Side-chain changes in a nanobody against a Sutterellaceae thiol:disulfide interchange protein

Target, the interchange protein or one domain of it: MISRRVLLGAAGALTLPVSLTANAAPVAGKDYLVVRPAVPVAAKPVIIHDFFAYTCPHCLAFAPMMDEYIKSLPKDGSVKVIPVPVAWNAQYEIFPRTYFALEALGKFDALHMPFWEWVIKEEHDWKDVEGMNADVTKWFTKNGISESDFTGAVKSFSVVAKSRTAFSTWQSYGVDSTPSVGVAGRWLTAPHLTGTRRATIETIKFLVDLAKKA

Starting nanobody: EVQLLESGGGEVQPGGSLRLSCAASGFTFRLNNLSWYRQAPGKQREWVSTIFFLGLTEYAESVKGRFTISRDNAKNTLYLQMSSLRAEDTAVYYCATPSEYGSGFRRPANQAYWGQGTLVTVKP

Co-folded model of the target and the binder:
């Protein structure tokens, strides 16, 4: 929206038409937001917070592109990605807890994606939280986690604490949509800001570079 | 092209009932959360109710127990059943949905597509 107006300031000079220098950098306030106050995170490694929800179809659609980006990261430990499960309200609290329960039970690699696909791709008509939680639990019992193990993990102190930390993190970044991506405690980007999933990945790369130079 | 078209507004006596509809097209209706907002004369647009694509619902405190949101995925239609209507419910009612690139909070700024609105007038 501001690229033409920015260019008007340079209109009085002959600019070299070098296509390699014509790419617009991501724009603060348009492609990403500055987080104020900054979320306190270590400066090294550069921390990327990946805000998602099991209840978010757009997050599931973005996940393959985000995974491809994560696999492309340097293996020297200079960048770290921390997934942060989001629940917009108390009714969906089981979903962040399920994320951390799968980690605690050693079942994340096997069940994280199948569960997410079940939530999004199967049709559900959950009328209340009790019925929803019962269906979620039943799915896990059909997929190799006993009811007592799943229920115990979801209600455990460590899973509840991690869910509360996730809540604090996404609130501190000012997350108001998913998928969203926080960088270095200082910046927030999302496909709804940049206009596409690909532009979001490019914005993340730009922000990581900015963080490394600081 | 995303299109949202409200209908069912009109004039009603206090204590009366109305059912609003929102016909939707141009996006994957089943996968989107859907909301009703309203705007009274001289006021900012305010959230009324949301139905999540998974079935759960939320309501503003001012309408709880009087309004019921529902959806029909086969007909791509959102509904708002309003009962026990009061003078303060007089407003233009809008349906809205977030973009296909993100699910957001219920603030108006998080909605990407809006209907044209349908007027509900509760007579004094």
């Amino acid at each position: 929206m501001i690229s033409r107006r920015v260019l008007l300031g340079a209109a009085g000079a002959l600019t070299l038409p070098v296509s390699l220098t014509a790419n617009a950098a991501p724009v603060a306030g348009k492609d990403y937001l500055v987080v104020r106050p900054a979320v306190p995170v270590a400066a090294k490694p550069v921390i990327i917070h990946d805000f998602f929800a099991y209840t978010c179809p757009h997050c599931l659609a973005f996940a393959p592109m985000m995974d491809e980006y994560i696999k492309s990261l340097p293996k020297d430990g200079s960048v770290k990605v921390i997934p942060v499960p989001v629940a917009w309200n108390a009714q969906y609290e089981i979903f962040p807890r399920t994320y951390f329960a799968l980690e605690a039970l050693g079942k994340f690699d096997a069940l994280h994606m199948p569960f997410w696909e079940w939530v999004i791709k199967e049709e559900h008509d959950w009328k209340d939280v009790e019925g929803m939680n019962a269906d979620v639990t039943k799915w896990f019992t059909k997929n190799g986690i006993s009811e007592s193990d799943f229920t115990g993990a979801v209600k455990s102190f460590s899973v509840v604490a991690k869910s509360r930390t996730a809540f604090s993190t996404w609130q501190s970044y000012g997350v108001d949509s998913t998928p969203s991506v926080g960088v270095a405690g200082r910046w927030l980007t999302a496909p709804h800001l940049t206009g596409t999933r690909r532009a979001t990945i490019e914005t993340i790369k730009f922000l990581v570079d900015l963080a490394k130079k600081a | 092209e995303v299109q949202l078209l409200e209908s069912g507004g009109g004039e009603v006596q206090p204590g009366g009932s109305l059912r609003l509809s929102c016909a939707a097209s141009g996006f994957t209706f089943r996968l989107n959360n859907l909301s009703w907002y309203r705007q009274a004369p001289g006021k900012q647009r305010e959230w009324v109710s949301t139905i999540f694509f998974l079935g759960l619902t939320e309501y503003a405190e001012s309408v709880k127990g009087r309004f019921t949101i529902s959806r029909d995925n086969a007909k791509n239609t959102l509904y708002l059943q309003m009962s026990s209507l009061r003078a303060e419910d007089t407003a233009v009612y809008y349906c809205a949905t977030p973009s296909e690139y993100g699910s957001g909070f219920r603030r108006p700024a998080n909605q990407a597509y809006w209907g044209q609105g349908t007027l509900v007038t509760v007579k004094p």

The site spans target residues T55 to H58, W88 to Y92, V119 to M132 and W170 to T178, along with H192. All structures and binding effects described here are calculated, and confirming them would take experiments. Each mutant is made from, and compared with, the best design so far, called the parent.

L56Y changes a CDR2 leucine that lies against target Q91, Y92, D128 and M132 and shares a backbone hydrogen bond with W126. Computed binding stays about level, and the parent is kept. The tyrosine touches target N89 and Y92, and binder positions 54 and 56 lose their backbone bonds to target W126. Gains elsewhere, including a salt bridge from binder R30 to target E123, may compensate.

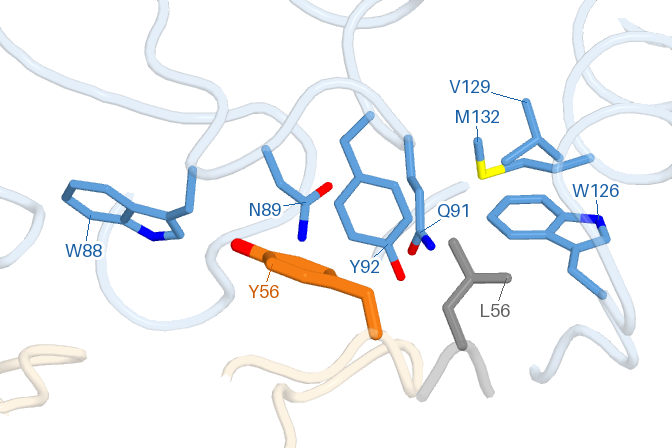
L56Y, with the old side chain gray, the new one orange and target residues, including N89, Y92 and W126, blue. Here and below, any dashes link polar atoms that lie close in one sampled model; the text counts only contacts that most of the models share.

E58R reverses the charge of a CDR2 glutamate that touches and hydrogen-bonds to target N89. Computed binding goes down sharply. The mutant cannot be placed reliably on the target, so a poor fit of the longer, positive side chain is only a guess.

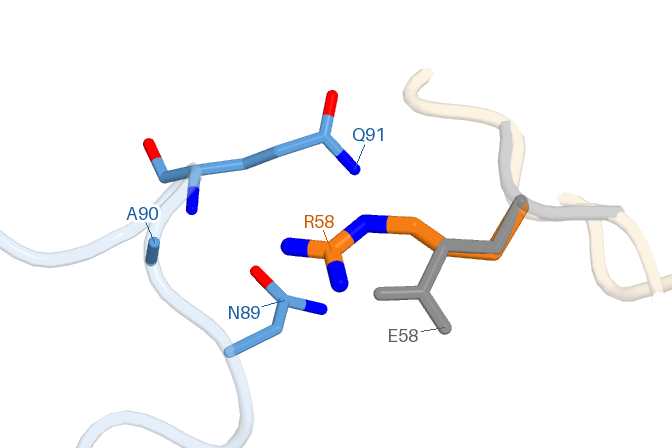
E58R laid onto the parent's pose, near target N89, A90 and Q91.

S103L replaces a CDR3 serine whose backbone bonds to that of target T178. The calculation has no clear preference, so serine stays. Leucine meets target W88 and W170, and its backbone bonds to D176 instead. The added hydrophobic contact may be offset by losses, such as binder F105 leaving target W88.

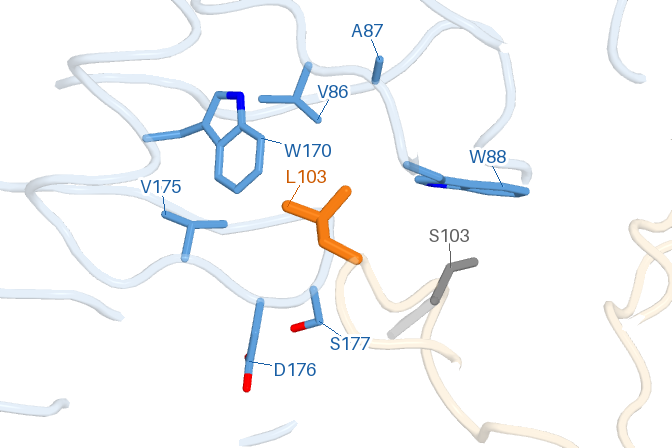
S103L near target W88, W170 and D176, with the parent laid onto the new pose.

E58S shortens the binder glutamate that bonds to target N89. This mutant is disfavored by the calculation. Serine only grazes target Q91 and is probably too short to supply the lost hydrogen bond.

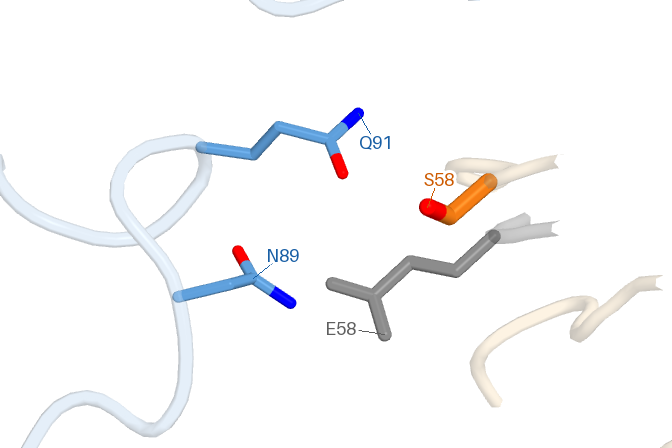
E58S beside target N89 and Q91.

L31F enlarges a CDR1 leucine resting on target P57. Computed binding goes down. The ring still touches P57, but binder S103 loses its bond to target T178 and binder F105 its contact with target W88, suggesting that the extra bulk disturbs how CDR3 sits.

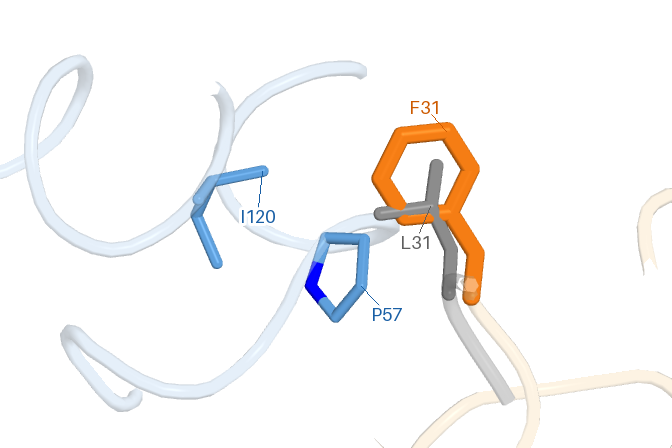
L31F beside target P57 and I120.

F53D puts an aspartate in place of the CDR2 ring that covers target T55, P57 and I120. The calculation strongly disfavors it and finds no dependable binding geometry. A small, charged group is probably ill suited to this largely nonpolar patch.

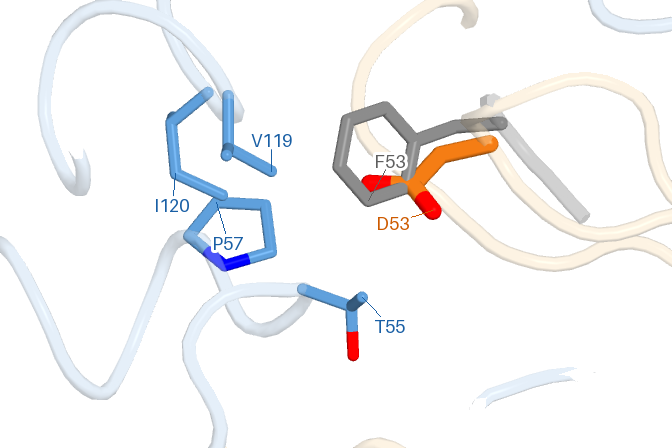
F53D near target T55, P57, V119 and I120.

S103R gives a long, positive side chain to the binder position whose backbone bonds to target T178. Computed binding goes up, and this mutant becomes the parent. Arginine lies along target W88, W170 and D176, hydrogen-bonds to Q171 and pairs backbones with D176. Leucine reaches the same tryptophans without benefit, so the polar tip may make the difference. The nanobody also shifts: its E58 bonds to target Q91 instead of N89, while its R30 and N73 gain bonds to the target's E122 backbone and E123, respectively.

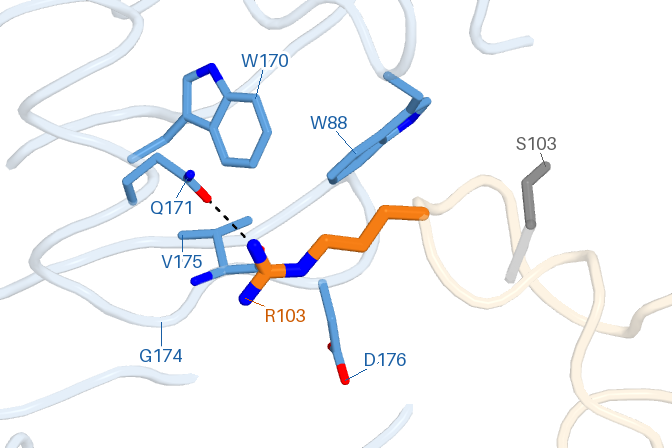
S103R near target W88, W170, Q171 and D176, with the previous parent laid onto the new pose.

F52V shrinks a CDR2 phenylalanine that now only brushes target N89 and Y92. The result is a large drop in computed binding. Valine grazes Y92, while binder R30, L56 and Y101 lose contacts. The ring may support the surrounding loops more than it engages the target.

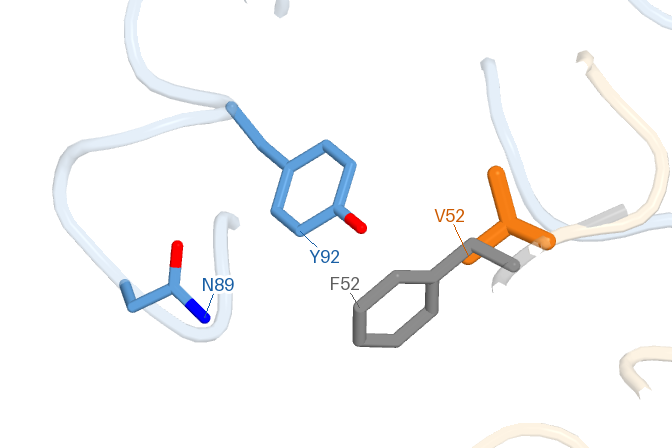
F52V beside target N89 and Y92.

F52L exchanges the same lightly touching ring for leucine. This change is heavily disfavored. Leucine does settle against target Y92, but binder L31 comes away from target P57 and binder E58 switches partners. Together with valine, this suggests that hydrophobicity cannot substitute for the ring's size and shape.

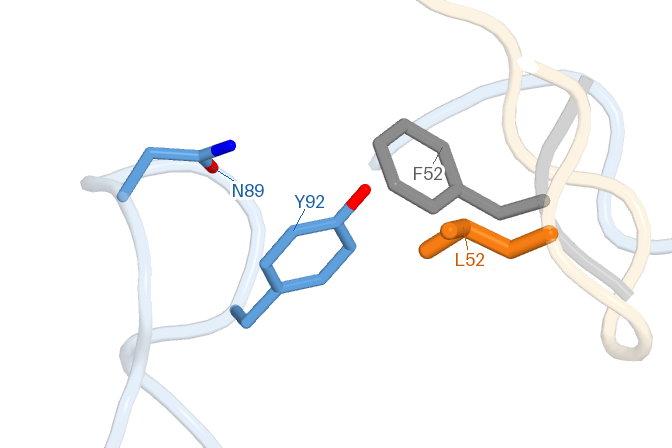
F52L beside target N89 and Y92.

A109E adds a negative charge at a CDR3 position with no lasting target contact. Computed binding falls. Glutamate finds no steady partner either, and although binder N73 stops resting on target E123, the contacts offer no clear explanation.

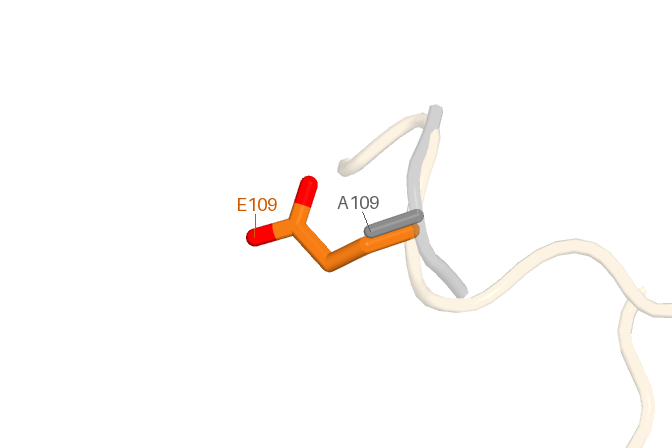
A109E, with no target residue close enough to draw.

F105Y adds a hydroxyl to a CDR3 ring that has no stable target contact in this parent. The calculation favors the change, which is carried forward with R103. Tyrosine lightly touches target W88 and N89. A more polar ring may suit this edge of the interface, though such faint contacts do not establish the cause.

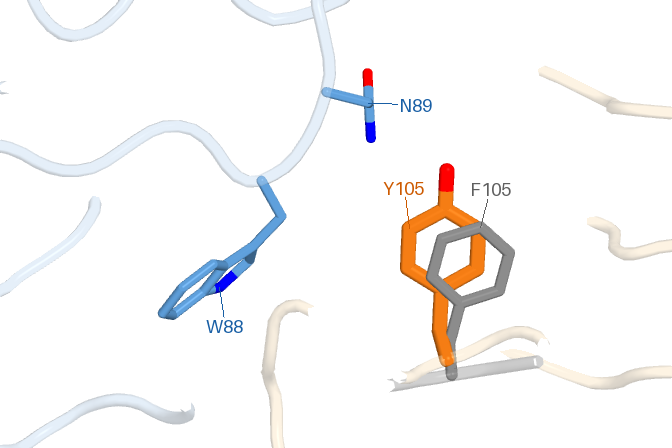
F105Y beside target W88 and N89.

R103A trims the binder arginine that engages target W88, W170, Q171 and D176. Computed binding goes down. Alanine keeps the W88 contact and the backbone bond to D176 but reaches neither W170 nor Q171, which points to a contribution from the arginine side chain itself.

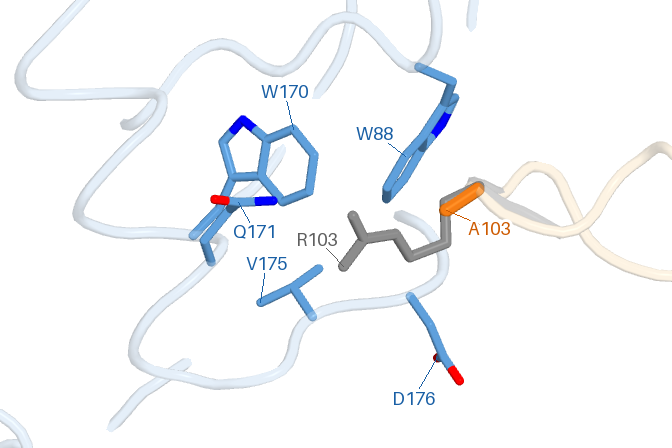
R103A near target W88, W170, Q171 and D176.

R103I swaps that arginine, lying on the two target tryptophans, for a branched hydrophobic residue. The mutant is strongly disfavored by the calculation. Isoleucine touches target W88, W170, D176, S177 and T178, yet the Q171 bond is gone and binder E100 and Y101 change partners. Branching close to the backbone may distort the loop.

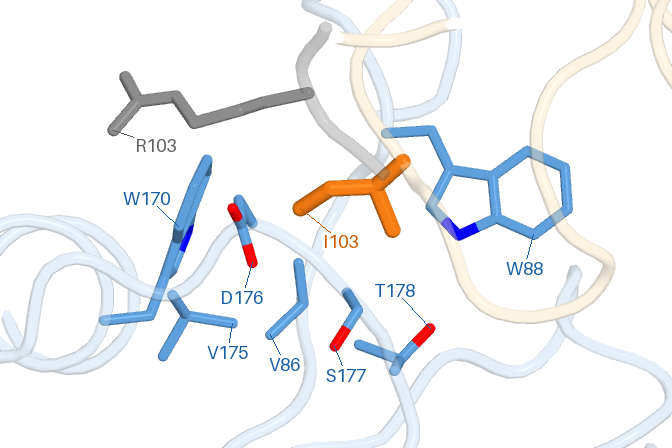
R103I near target W88, W170, D176, S177 and T178.

Y101R replaces a CDR3 tyrosine that sits against target C56, P57 and H58, with its backbone bonded to W88 and T178. Computed binding drops steeply. Arginine holds no steady contact, although binder G102 picks up a backbone bond to target W88. The ring probably anchors this part of the loop.

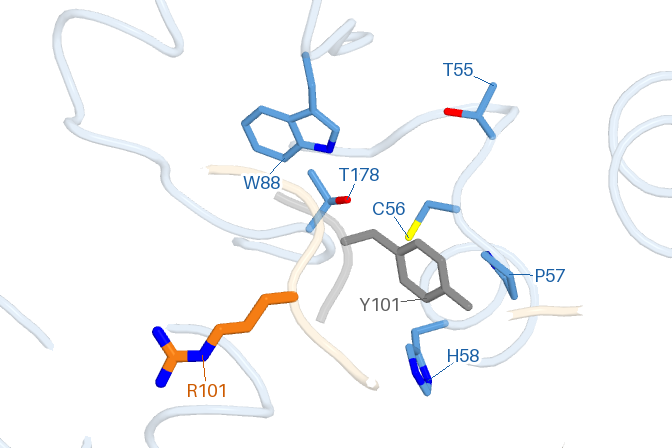
Y101R near target C56, P57, H58, W88 and T178.

S99V alters a CDR3 serine that just grazes target H58. The calculation disfavors it by a wide margin. Valine's backbone bonds to H58, while binder L54 and N73 lose packing against target Y92 and E123, respectively. The loop may need a small or polar residue here, but the contacts hardly account for so large an effect.

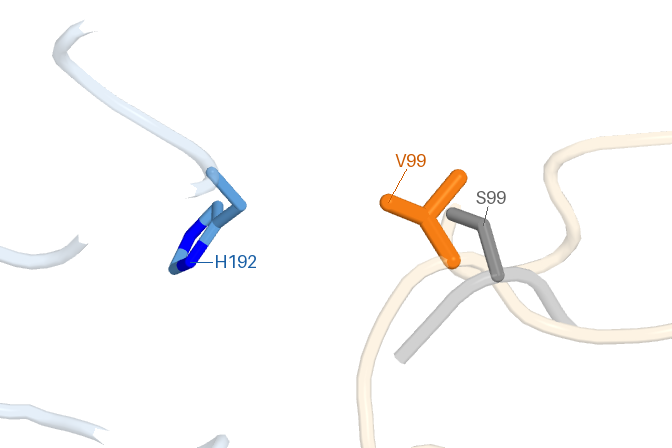
S99V with target H192.

R103W places a bulky ring where the binder's arginine meets target W88, W170, Q171 and D176. Computed binding goes far down. Tryptophan contacts target A87, W88, W170 and D176 but lacks the bonds to Q171 and the D176 backbone, and binder Y101 loses its hold on target C56 and W88. The rigid ring may crowd CDR3 out of position.

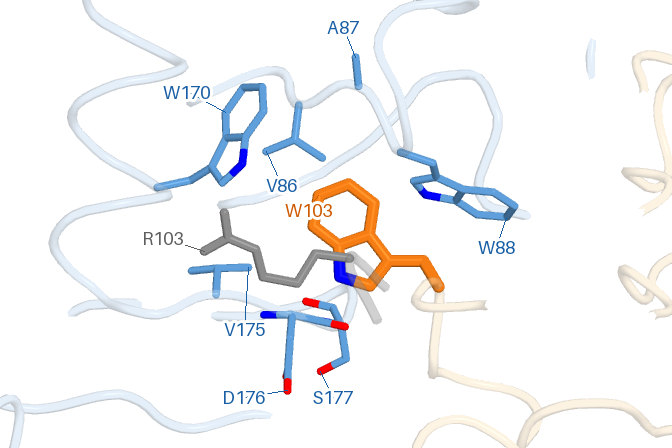
R103W near target A87, W88, W170 and D176, with the parent laid onto the new pose.

The best design carries S103R and F105Y, and its computed binding is far above that of the start, with a confidently predicted interface: EVQLLESGGGEVQPGGSLRLSCAASGFTFRLNNLSWYRQAPGKQREWVSTIFFLGLTEYAESVKGRFTISRDNAKNTLYLQMSSLRAEDTAVYYCATPSEYGRGYRRPANQAYWGQGTLVTVKP

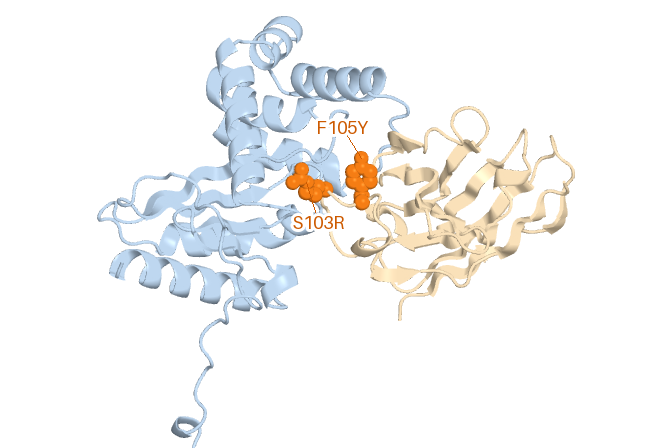
The final complex, with the target pale blue, the binder pale orange and the S103R and F105Y side chains as orange spheres.

Against this target, the predictions favor hydrophobic CDR2 side chains: F53 on target T55, P57 and I120, and L54 and L56 around target Y92 and W126, with backbone bonds to the latter. In CDR3 they favor the Y101 ring on target C56 to H58, tyrosine over phenylalanine at 105, and a long, flexible arginine at 103 that lies on target W88 and W170 while bonding to Q171. They also favor keeping binder L31, F52, E58, S99 and A109, even though some of these scarcely meet the target. They disfavor charged replacements for the binder's rings at 53 and 101, smaller aliphatic residues at 52, and trading the arginine at 103 for a short, branched or bulky nonpolar side chain, even one that touches more of the target.